# A nanobody against the tryptophan site of UreE

A tryptophan on a strand of the target marks this site, with several arginines and a serine-rich loop around it. The target is urease accessory protein UreE from a Betaproteobacteria bacterium, possibly just one domain of it. All structures and binding effects here are computed predictions, with no experimental measurement behind them.

The target sequence is: MGARTIPSLDEAHRLNPHELRSGESSSLLWLTRKLQQAPDSTVGQPSLSLSFDLRSRSRIKACLSDGRDVGIVLPRGTVVRGGEWLAGPGLTVQVLAADEDLIDVRSNTPLKLLRAAYHLGNRHIPVQVSEDFLRLGWDSVLADMLIGLDLNIERLSASFEPEAGAYAHGV

The starting nanobody is: QVQLQESGGGLVQAGGSLRLSCAASGNIDNSKLSGWYRQAPGKEREFVAAIDEEDDAFYADSVKGRFTISRDNAKNTVYLQMNSLKPEDTAVYYCASGGFEYWGQGTQVTVSS

Backbone model:
């Protein structure tokens, strides 16, 4: 029973620990470094699909695309972006940004977007800033606020890569 | 450059205990994981135990409750206390540090029945 937080509501948490122990599965694999560059060969290597919240944590347990359990322990404050690679003994894995329930914010008035980014940042909300839209986690109160600021919003399922900032220390 | 040196291995009877030490020379990034792996003849190297910057410990299921990992940062040393040893624990034990980027040369542990 994950009392405090089941850190993942993603597909990785569907797996039963007893279902993963296939004879030698008592050995946990480790990912302990974020690579500065993609490895020389990417063919046949497993992947991890993780939400931004999980990719911003320094210590989690997750399940690879091939079903093996891994422990991820990175230096405190490390954020992993979609497409980046993690490594450990005998293991190199690409991290993918899982789809999340998000809001995209648009306006025909660029100043409104700039002000929205300022207000969201002032509330310490993780925000992805793109050429002509802002993206953030879906929240009905935030959605109402953004509508009240005369912004166009769209709820969608997509990857999330918010700007680096104070949220890295708060969590 | 970091160099790791294991010590404390040897021959011990089943049910006995050993304490392994891993001394590091050079600067170790304490924010990264340190730990122990082992390799028995004809088998792949397998994880045994790890300790993080907050002294939280992680163990392979096969050693949980019998082995204890600890660290003394003042001495740049990581320890593995091995109790209730079994013949199945016979292996070369390797220390790893710096997020398992640096490895020692290994120390033999042999548990006789």
């Amino acid at each position: 029973m994950g009392a405090r937080t089941i850190p993942s509501l993603d597909e990785a948490h569907r797996l039963n620990p007893h279902e993963l122990r296939s004879g030698e599965s008592s050995s946990l694999l480790w990912l302990t470094r974020k690579l500065q560059q993609a490895p020389d060969s990417t063919v046949g290597q497993p992947s991890l699909s993780l939400s931004f919240d999980l990719r911003s944590r320094s210590r989690i347990k997750a399940c690879l695309s091939d079903g093996r359990d891994v422990g991820i322990v990175l230096p405190r404050g490390t954020v992993v972006r979609g497409g980046e690679w993690l490594a450990g003994p005998g293991l190199t894995v690409q991290v993918l940004a899982a789809d999340e329930d998000l809001i995209d914010v648009r306006s025909n008035t660029p100043l409104k977007l700039l002000r929205a980014a300022y207000h969201l940042g002032n509330r310490h909300i993780p925000v992805q800033v793109s050429e002509d839209f802002l993206r953030l986690g879906w929240d009905s109160v935030l959605a109402d606020m953004l509508i009240g600021l005369d912004l166009n919003i769209e709820r969608l399922s997509a990857s999330f890569e918010p700007e680096a900032g104070a949220y890295a220390h708060g969590v | 450059q970091v160099q790791l040196q294991e010590s404390g291995g040897g021959l011990v009877q089943a049910g006995g205990s050993l304490r392994l030490s891993c001394a590091a020379s050079g600067n170790i990034d304490n924010s990264k994981l340190s730990g122990w792996y082992r390799q028995a003849p004809g088998k792949e190297r397998e994880f045994v135990a790890a300790i993080d910057e907050e002294d939280d410990a992680f163990y392979a299921d096969s050693v949980k409750g019998r082995f204890t990992i600890s660290r003394d940062n003042a001495k740049n040393t990581v320890y593995l206390q091995m109790n209730s040893l079994k013949p199945e624990d016979t292996a070369v034990y390797y220390c790893a540090s710096g997020g398992f980027e640096y490895w020692g040369q290994g120390t033999q542990v042999t548990v006789s029945s």

Numbering runs sequentially along each chain and follows no antibody scheme. Every swap is in the binder, and each step is compared with the working design, the best one up to that point.

## CDR1 and CDR2 around the tryptophan

What does p.Lys32Ala do in CDR1, where the lysine rests against target Pro75? Predicted binding is stronger, and this becomes the working design. The alanine makes no steady contact in this model, while target Arg59 changes its salt bridge from binder Asp56 to Glu53. Removing a long, positive side chain near an arginine-rich surface may help CDR2 settle.

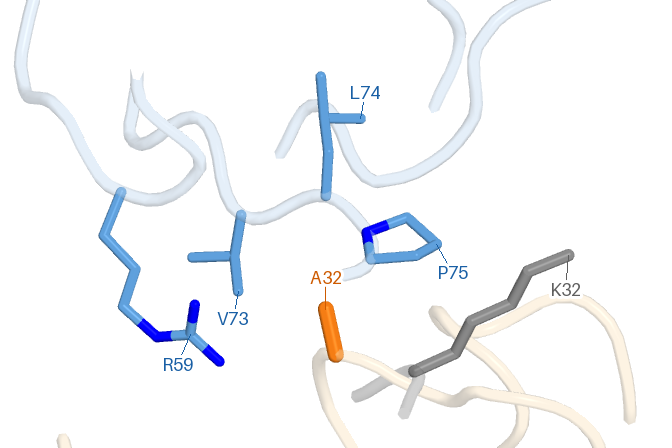
The p.Lys32Ala swap is shown with target Arg59, Val73, Leu74 and Pro75, with the old side chain gray, the new one orange and target residues blue. Throughout, dashed lines are the polar contacts of just the one model drawn; the text goes by what most predictions agree on, which may be fewer bonds.

How does p.Asp56Asn fare in CDR2, where the aspartate now only grazes target Ser22? It is predicted to be neutral and is not kept. The asparagine finds no steady partner, and binder Glu101 loses contact with target Arg33. With its salt bridge already gone, the charge at position 56 probably contributes little.

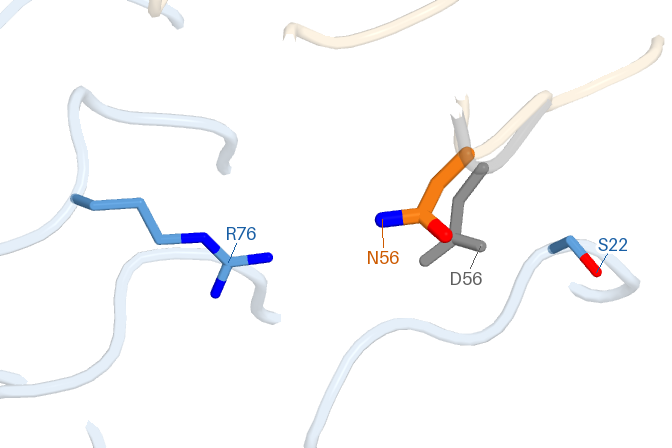
The p.Asp56Asn swap is shown with target Ser22 and Arg76.

What happens when p.Ala32Lys accompanies p.Phe58Ile? The alanine has no steady partner, whereas the CDR2 phenylalanine lies against target Leu20, Arg21, Ser22 and Trp30. The pair comes out far behind in the prediction, with no reliable bound arrangement, and is dropped. This variant differs from the starting nanobody only by Ile58, which suggests that a branched aliphatic side chain cannot replace the flat ring.

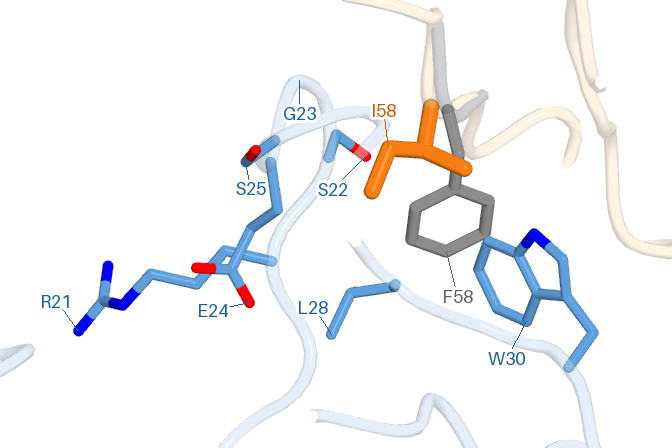
The p.Phe58Ile swap, laid onto the earlier design's pose, is shown with target Arg21 through Ser25, Leu28 and Trp30.

What about p.Glu53Asp, p.Asp56Asn and p.Phe58Trp together? Glu53 pairs with target Arg59, Asp56 brushes target Ser22, and Phe58 covers target Trp30 and the neighboring loop. The combination comes out ahead in the prediction, and all three swaps enter the working design.

Asp53 keeps the salt bridge, Asn56 settles against Ser22, and binder Asp61 gains a hydrogen bond to target Ser26. Trp58 retains the old ring's contacts, reaches target Glu24 and hydrogen-bonds to the backbone of target Arg21. A broader ring with an NH donor plausibly suits this partly polar patch, though no single swap can be credited.

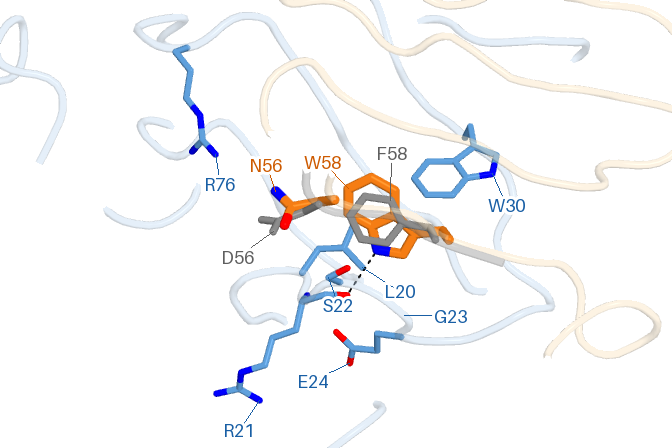
The p.Phe58Trp and p.Asp56Asn swaps are shown with target Leu20 through Glu24, Trp30 and Arg76.

## CDR2 and CDR3 beside the arginines

How does the interface respond to p.Tyr59Gly, p.Gly99Ser and p.Glu101Gln? Binder Tyr59 skims target Ser25 and Ser26, while in CDR3 the Gly99 backbone hydrogen-bonds to target Thr32 and Glu101 leans on target Arg33. Predicted binding is about the same, so the working design stays. All three replacements preserve those contacts, although binder Leu33 loses touch with Thr32. A backbone bond can plausibly survive the addition of a small side chain.

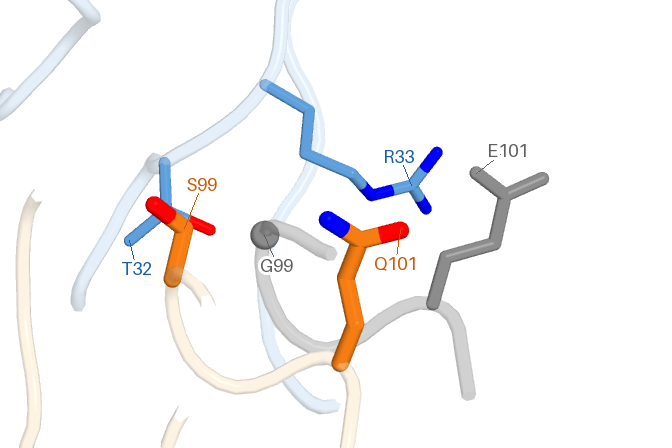
The p.Gly99Ser and p.Glu101Gln swaps are shown with target Thr32 and Arg33.

What follows from p.Asp52Tyr, p.Tyr59Gly and p.Glu101Ala? Asp52 in CDR2 forms a salt bridge with target Arg59, binder Tyr59 lightly meets the serine loop, and Glu101 touches target Arg33. Predicted binding is far weaker, and the set is discarded. No dependable pose emerges, so contacts cannot identify the cause. Gly59 was tolerated in the previous step, but may behave differently in this company.

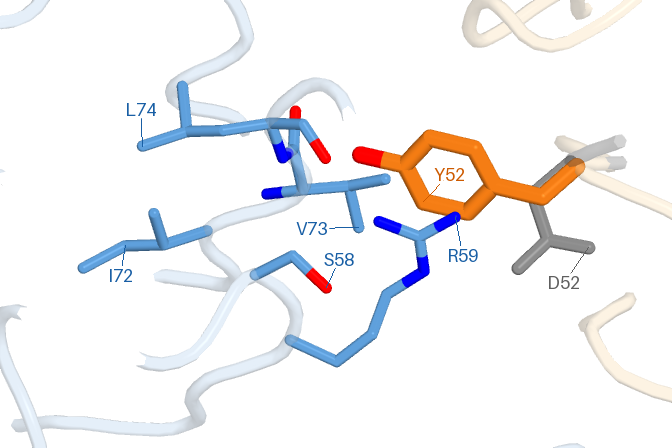
The p.Asp52Tyr swap, laid onto the earlier design's pose, is shown with target Ser58, Arg59, Ile72, Val73 and Leu74.

What does p.Glu101Ile do to the glutamate's contact with target Arg33? The swap is predicted to be neutral and is left out. Isoleucine also lies against Arg33, while binder Asp61 loses its contacts with target Ser26. Position 101 seems to offer the arginine a surface to rest on, with little need for an opposite charge.

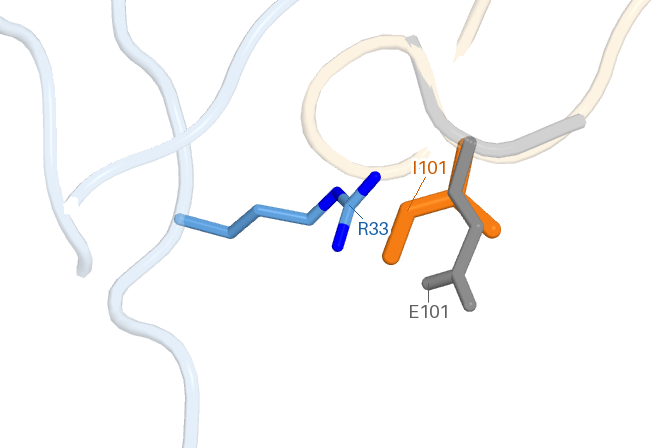
The p.Glu101Ile swap is shown with target Arg33.

## The tryptophan strand and neighboring loops

Where does p.Trp58Asn with p.Gly99Asp lead? Binder Trp58 spans target Trp30 and the loop around Arg21, and Gly99 bonds through its backbone to target Thr32. The pair is predicted to be strongly deleterious and is rejected. The model gives no trustworthy placement. Losing the broad ring could be responsible, as could crowding a charge against the strand.

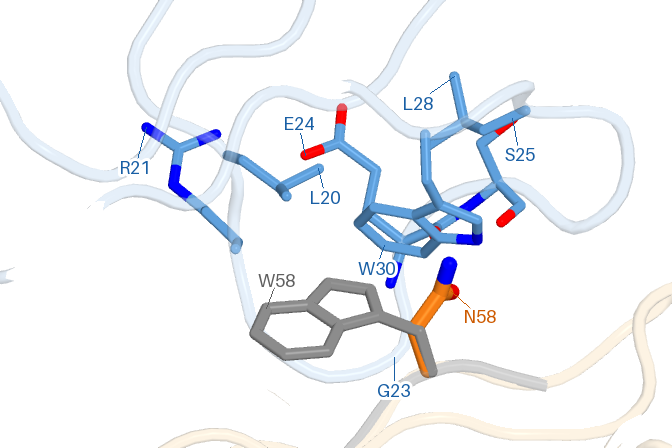
The p.Trp58Asn swap, laid onto the earlier design's pose, is shown with target Leu20, Arg21, Gly23 through Ser25, Leu28 and Trp30.

What is the effect of p.Ser31Thr, p.Leu33Ser and p.Asp53Gly? In CDR1, Ser31 touches target Pro75 and Leu33 sits against target Trp30, Thr32 and Val73, while Asp53 in CDR2 pairs with target Arg59. This variant falls far behind in the prediction and goes no further. Thr31 only grazes Pro75, Ser33 keeps just a faint contact with Val73, and Gly53 has no steady partner. Lost hydrophobic packing and a lost salt bridge are both plausible causes.

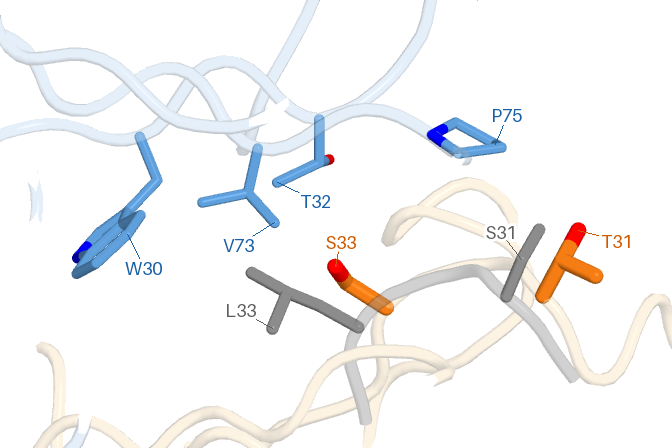
The p.Leu33Ser and p.Ser31Thr swaps are shown with target Trp30, Thr32, Val73 and Pro75.

How do p.Asn56Asp, p.Trp58Ile and p.Gly99Asp perform? Asn56 rests on target Ser22, Trp58 covers target Trp30 and the adjacent loop, and Gly99 holds the backbone bond to target Thr32. Predicted binding is much weaker, no convincing pose is found, and the swaps are set aside. Every variant lacking an aromatic ring at binder position 58 has fared this way, although Asp99 may share the blame here.

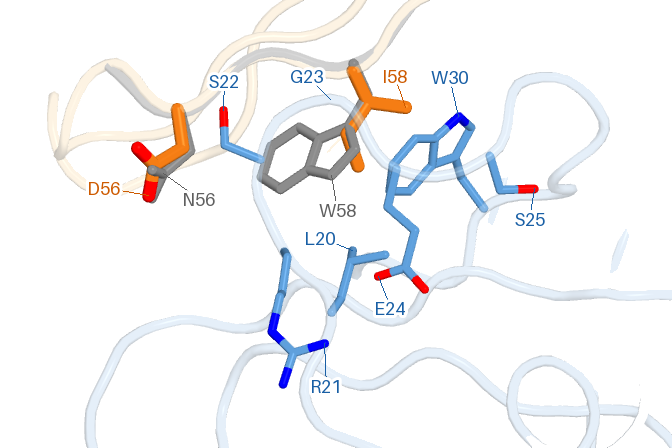
The p.Trp58Ile and p.Asn56Asp swaps, laid onto the earlier design's pose, are shown with target Leu20 through Ser25 and Trp30.

## CDR2 at the target's Arg59

What comes of p.Asp53Pro, p.Asn56Thr and p.Ala57Gly? Asp53 pairs with target Arg59, Asn56 touches target Ser22, and the Ala57 backbone hydrogen-bonds to target Ser22 and Gly23. The trio comes out behind in the prediction and is not adopted. Pro53 has no steady contact, Thr56 stays on Ser22, and Gly57 keeps only the Gly23 bond. Binder Asp61 also leaves target Ser26. Besides the lost bonds, a rigid proline and a flexible glycine may disturb the loop's shape.

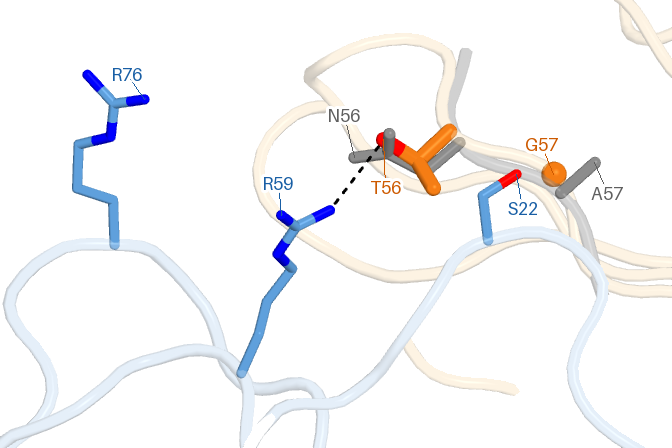
The p.Ala57Gly and p.Asn56Thr swaps are shown with target Ser22, Arg59 and Arg76.

What does p.Asp52Tyr do alone, replacing an aspartate that packs against target Arg59 and pairs with its charge? Predicted binding hardly changes, and the working design keeps Asp52.

The tyrosine lies against target Arg59, Val73 and Arg76, and hydrogen-bonds to target Ser58 and the Leu74 backbone. Binder Asp55 and Asn56 gain hydrogen bonds to target Ser22 and Arg59, respectively, but the salt bridges of binder Asp53 and Glu54 disappear. New packing and hydrogen bonds apparently offset the lost ion pairs. This swap alone therefore does not explain the earlier setback with Gly59 and Ala101.

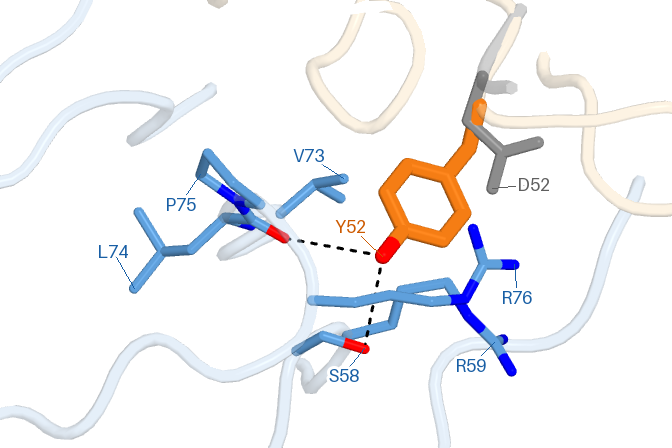
The p.Asp52Tyr swap is shown with target Ser58, Arg59 and Val73 through Arg76.

And p.Asp53Asn, which removes the charge from another salt bridge to target Arg59? It finishes level in the prediction and is not retained. Asn53 hydrogen-bonds to the arginine, while binder Trp58 loses contact with target Ser22 and binder Asp61 with target Ser26. A polar partner seems sufficient here, whereas the glycine and proline variants offered none.

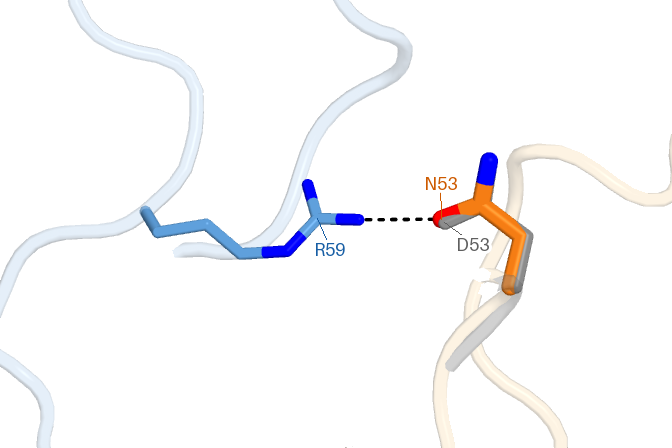
The p.Asp53Asn swap is shown with target Arg59.

## The rim and CDR3

What does p.Glu101Gln do by itself, where the glutamate leans on target Arg33? It is predicted to be neutral, leaving the working design unchanged. Glutamine keeps the contact, although binder Asp61 loses its hydrogen bond to target Ser26. As with isoleucine, the charge appears dispensable.

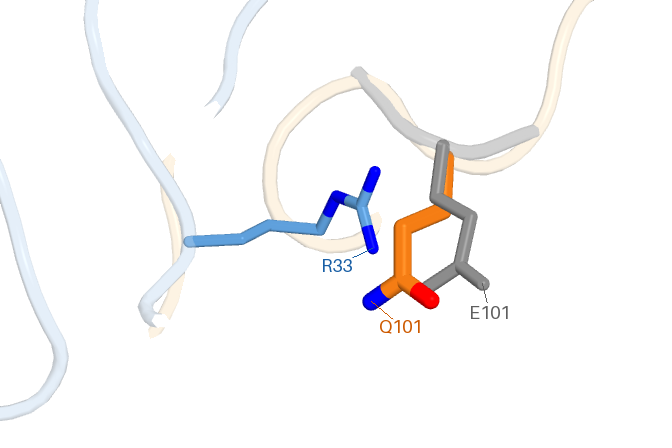
The p.Glu101Gln swap is shown with target Arg33.

How do p.Ser31Lys and p.Tyr59Gln play out? Ser31 touches target Pro75, and binder Tyr59 skims target Ser25 and Ser26. The pair is predicted to be beneficial, and both swaps join the working design. Lys31 has no steady partner, Gln59 only brushes target Glu24, Ser25 and Ser26, and binder Ala50 gains contact with target Trp30. A subtle reseating is possible, but the contacts do not clearly explain the gain.

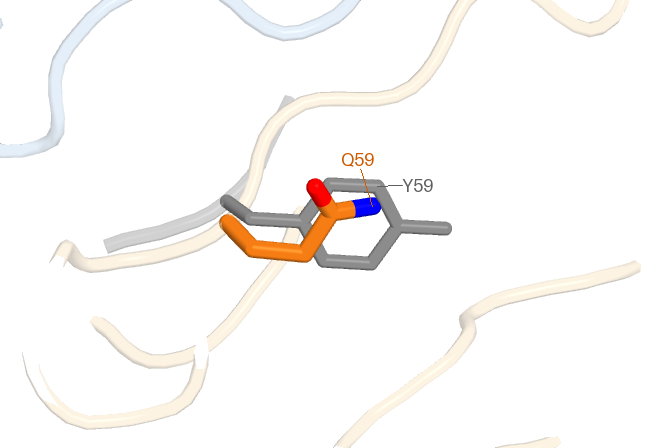
The p.Tyr59Gln swap is shown with no target residue close enough to be drawn.

What difference does the added hydroxyl of p.Phe100Tyr make, where the CDR3 ring sits against target Thr32 and Pro89? Predicted binding is far weaker, so Phe100 stays.

Tyr100 keeps both contacts and reaches target Trp30, while binder Ala50 loses its contact there. Binder Glu54 gains packing on target Arg76, and binder Gln59 gains a backbone bond to target Ser26. These changes do not account for so large a drop, though the hydroxyl may be costly to bury in a mostly nonpolar spot.

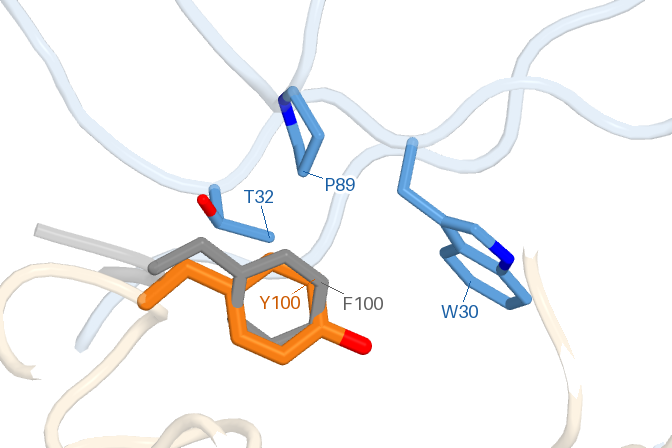
The p.Phe100Tyr swap is shown with target Trp30, Thr32 and Pro89.

## The whole interface

The best design carries p.Ser31Lys, p.Lys32Ala, p.Glu53Asp, p.Asp56Asn, p.Phe58Trp and p.Tyr59Gln. It comes out far ahead of the start in the prediction, with a confidently modelled interface in which binder Ala32 now touches target Val73, Leu74 and Pro75.

Its sequence is: QVQLQESGGGLVQAGGSLRLSCAASGNIDNKALSGWYRQAPGKEREFVAAIDDEDNAWQADSVKGRFTISRDNAKNTVYLQMNSLKPEDTAVYYCASGGFEYWGQGTQVTVSS

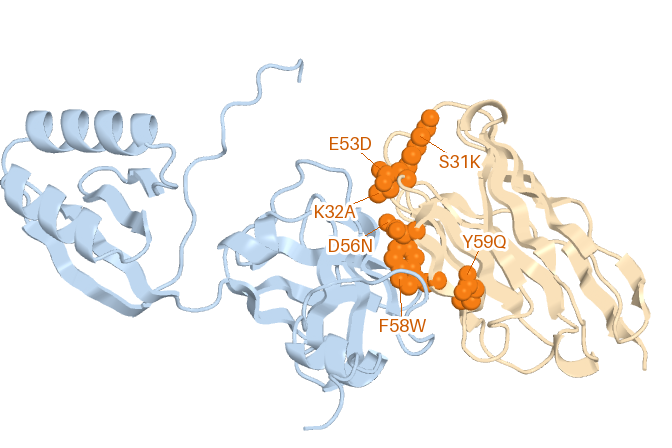
The whole final complex is shown with the target pale blue, the binder pale orange and the side chains that differ from the start as orange spheres.

What does this target want from a binder? The predictions favor a nonpolar cover for target Trp30, supplied by binder Leu33, Phe47, Ala50 and an aromatic residue at position 58, where tryptophan can also bond to the target's backbone. They favor phenylalanine at binder position 100, which joins framework Tyr37 and Trp103 around target Pro89, and alanine over lysine at position 32. The backbones of binder Ala57 and Gly99 add hydrogen bonds.

Target Arg59 and Arg76 are met by acidic side chains at binder positions 52 to 54, although Tyr52 or Asn53 serves about equally well in the predictions. Position 101 accepts glutamate, glutamine or isoleucine. The predictions argue against Ile58 and Tyr100, and, less certainly because they came with other swaps, against Asn58, Ser33, Asp99 and glycine or proline at position 53.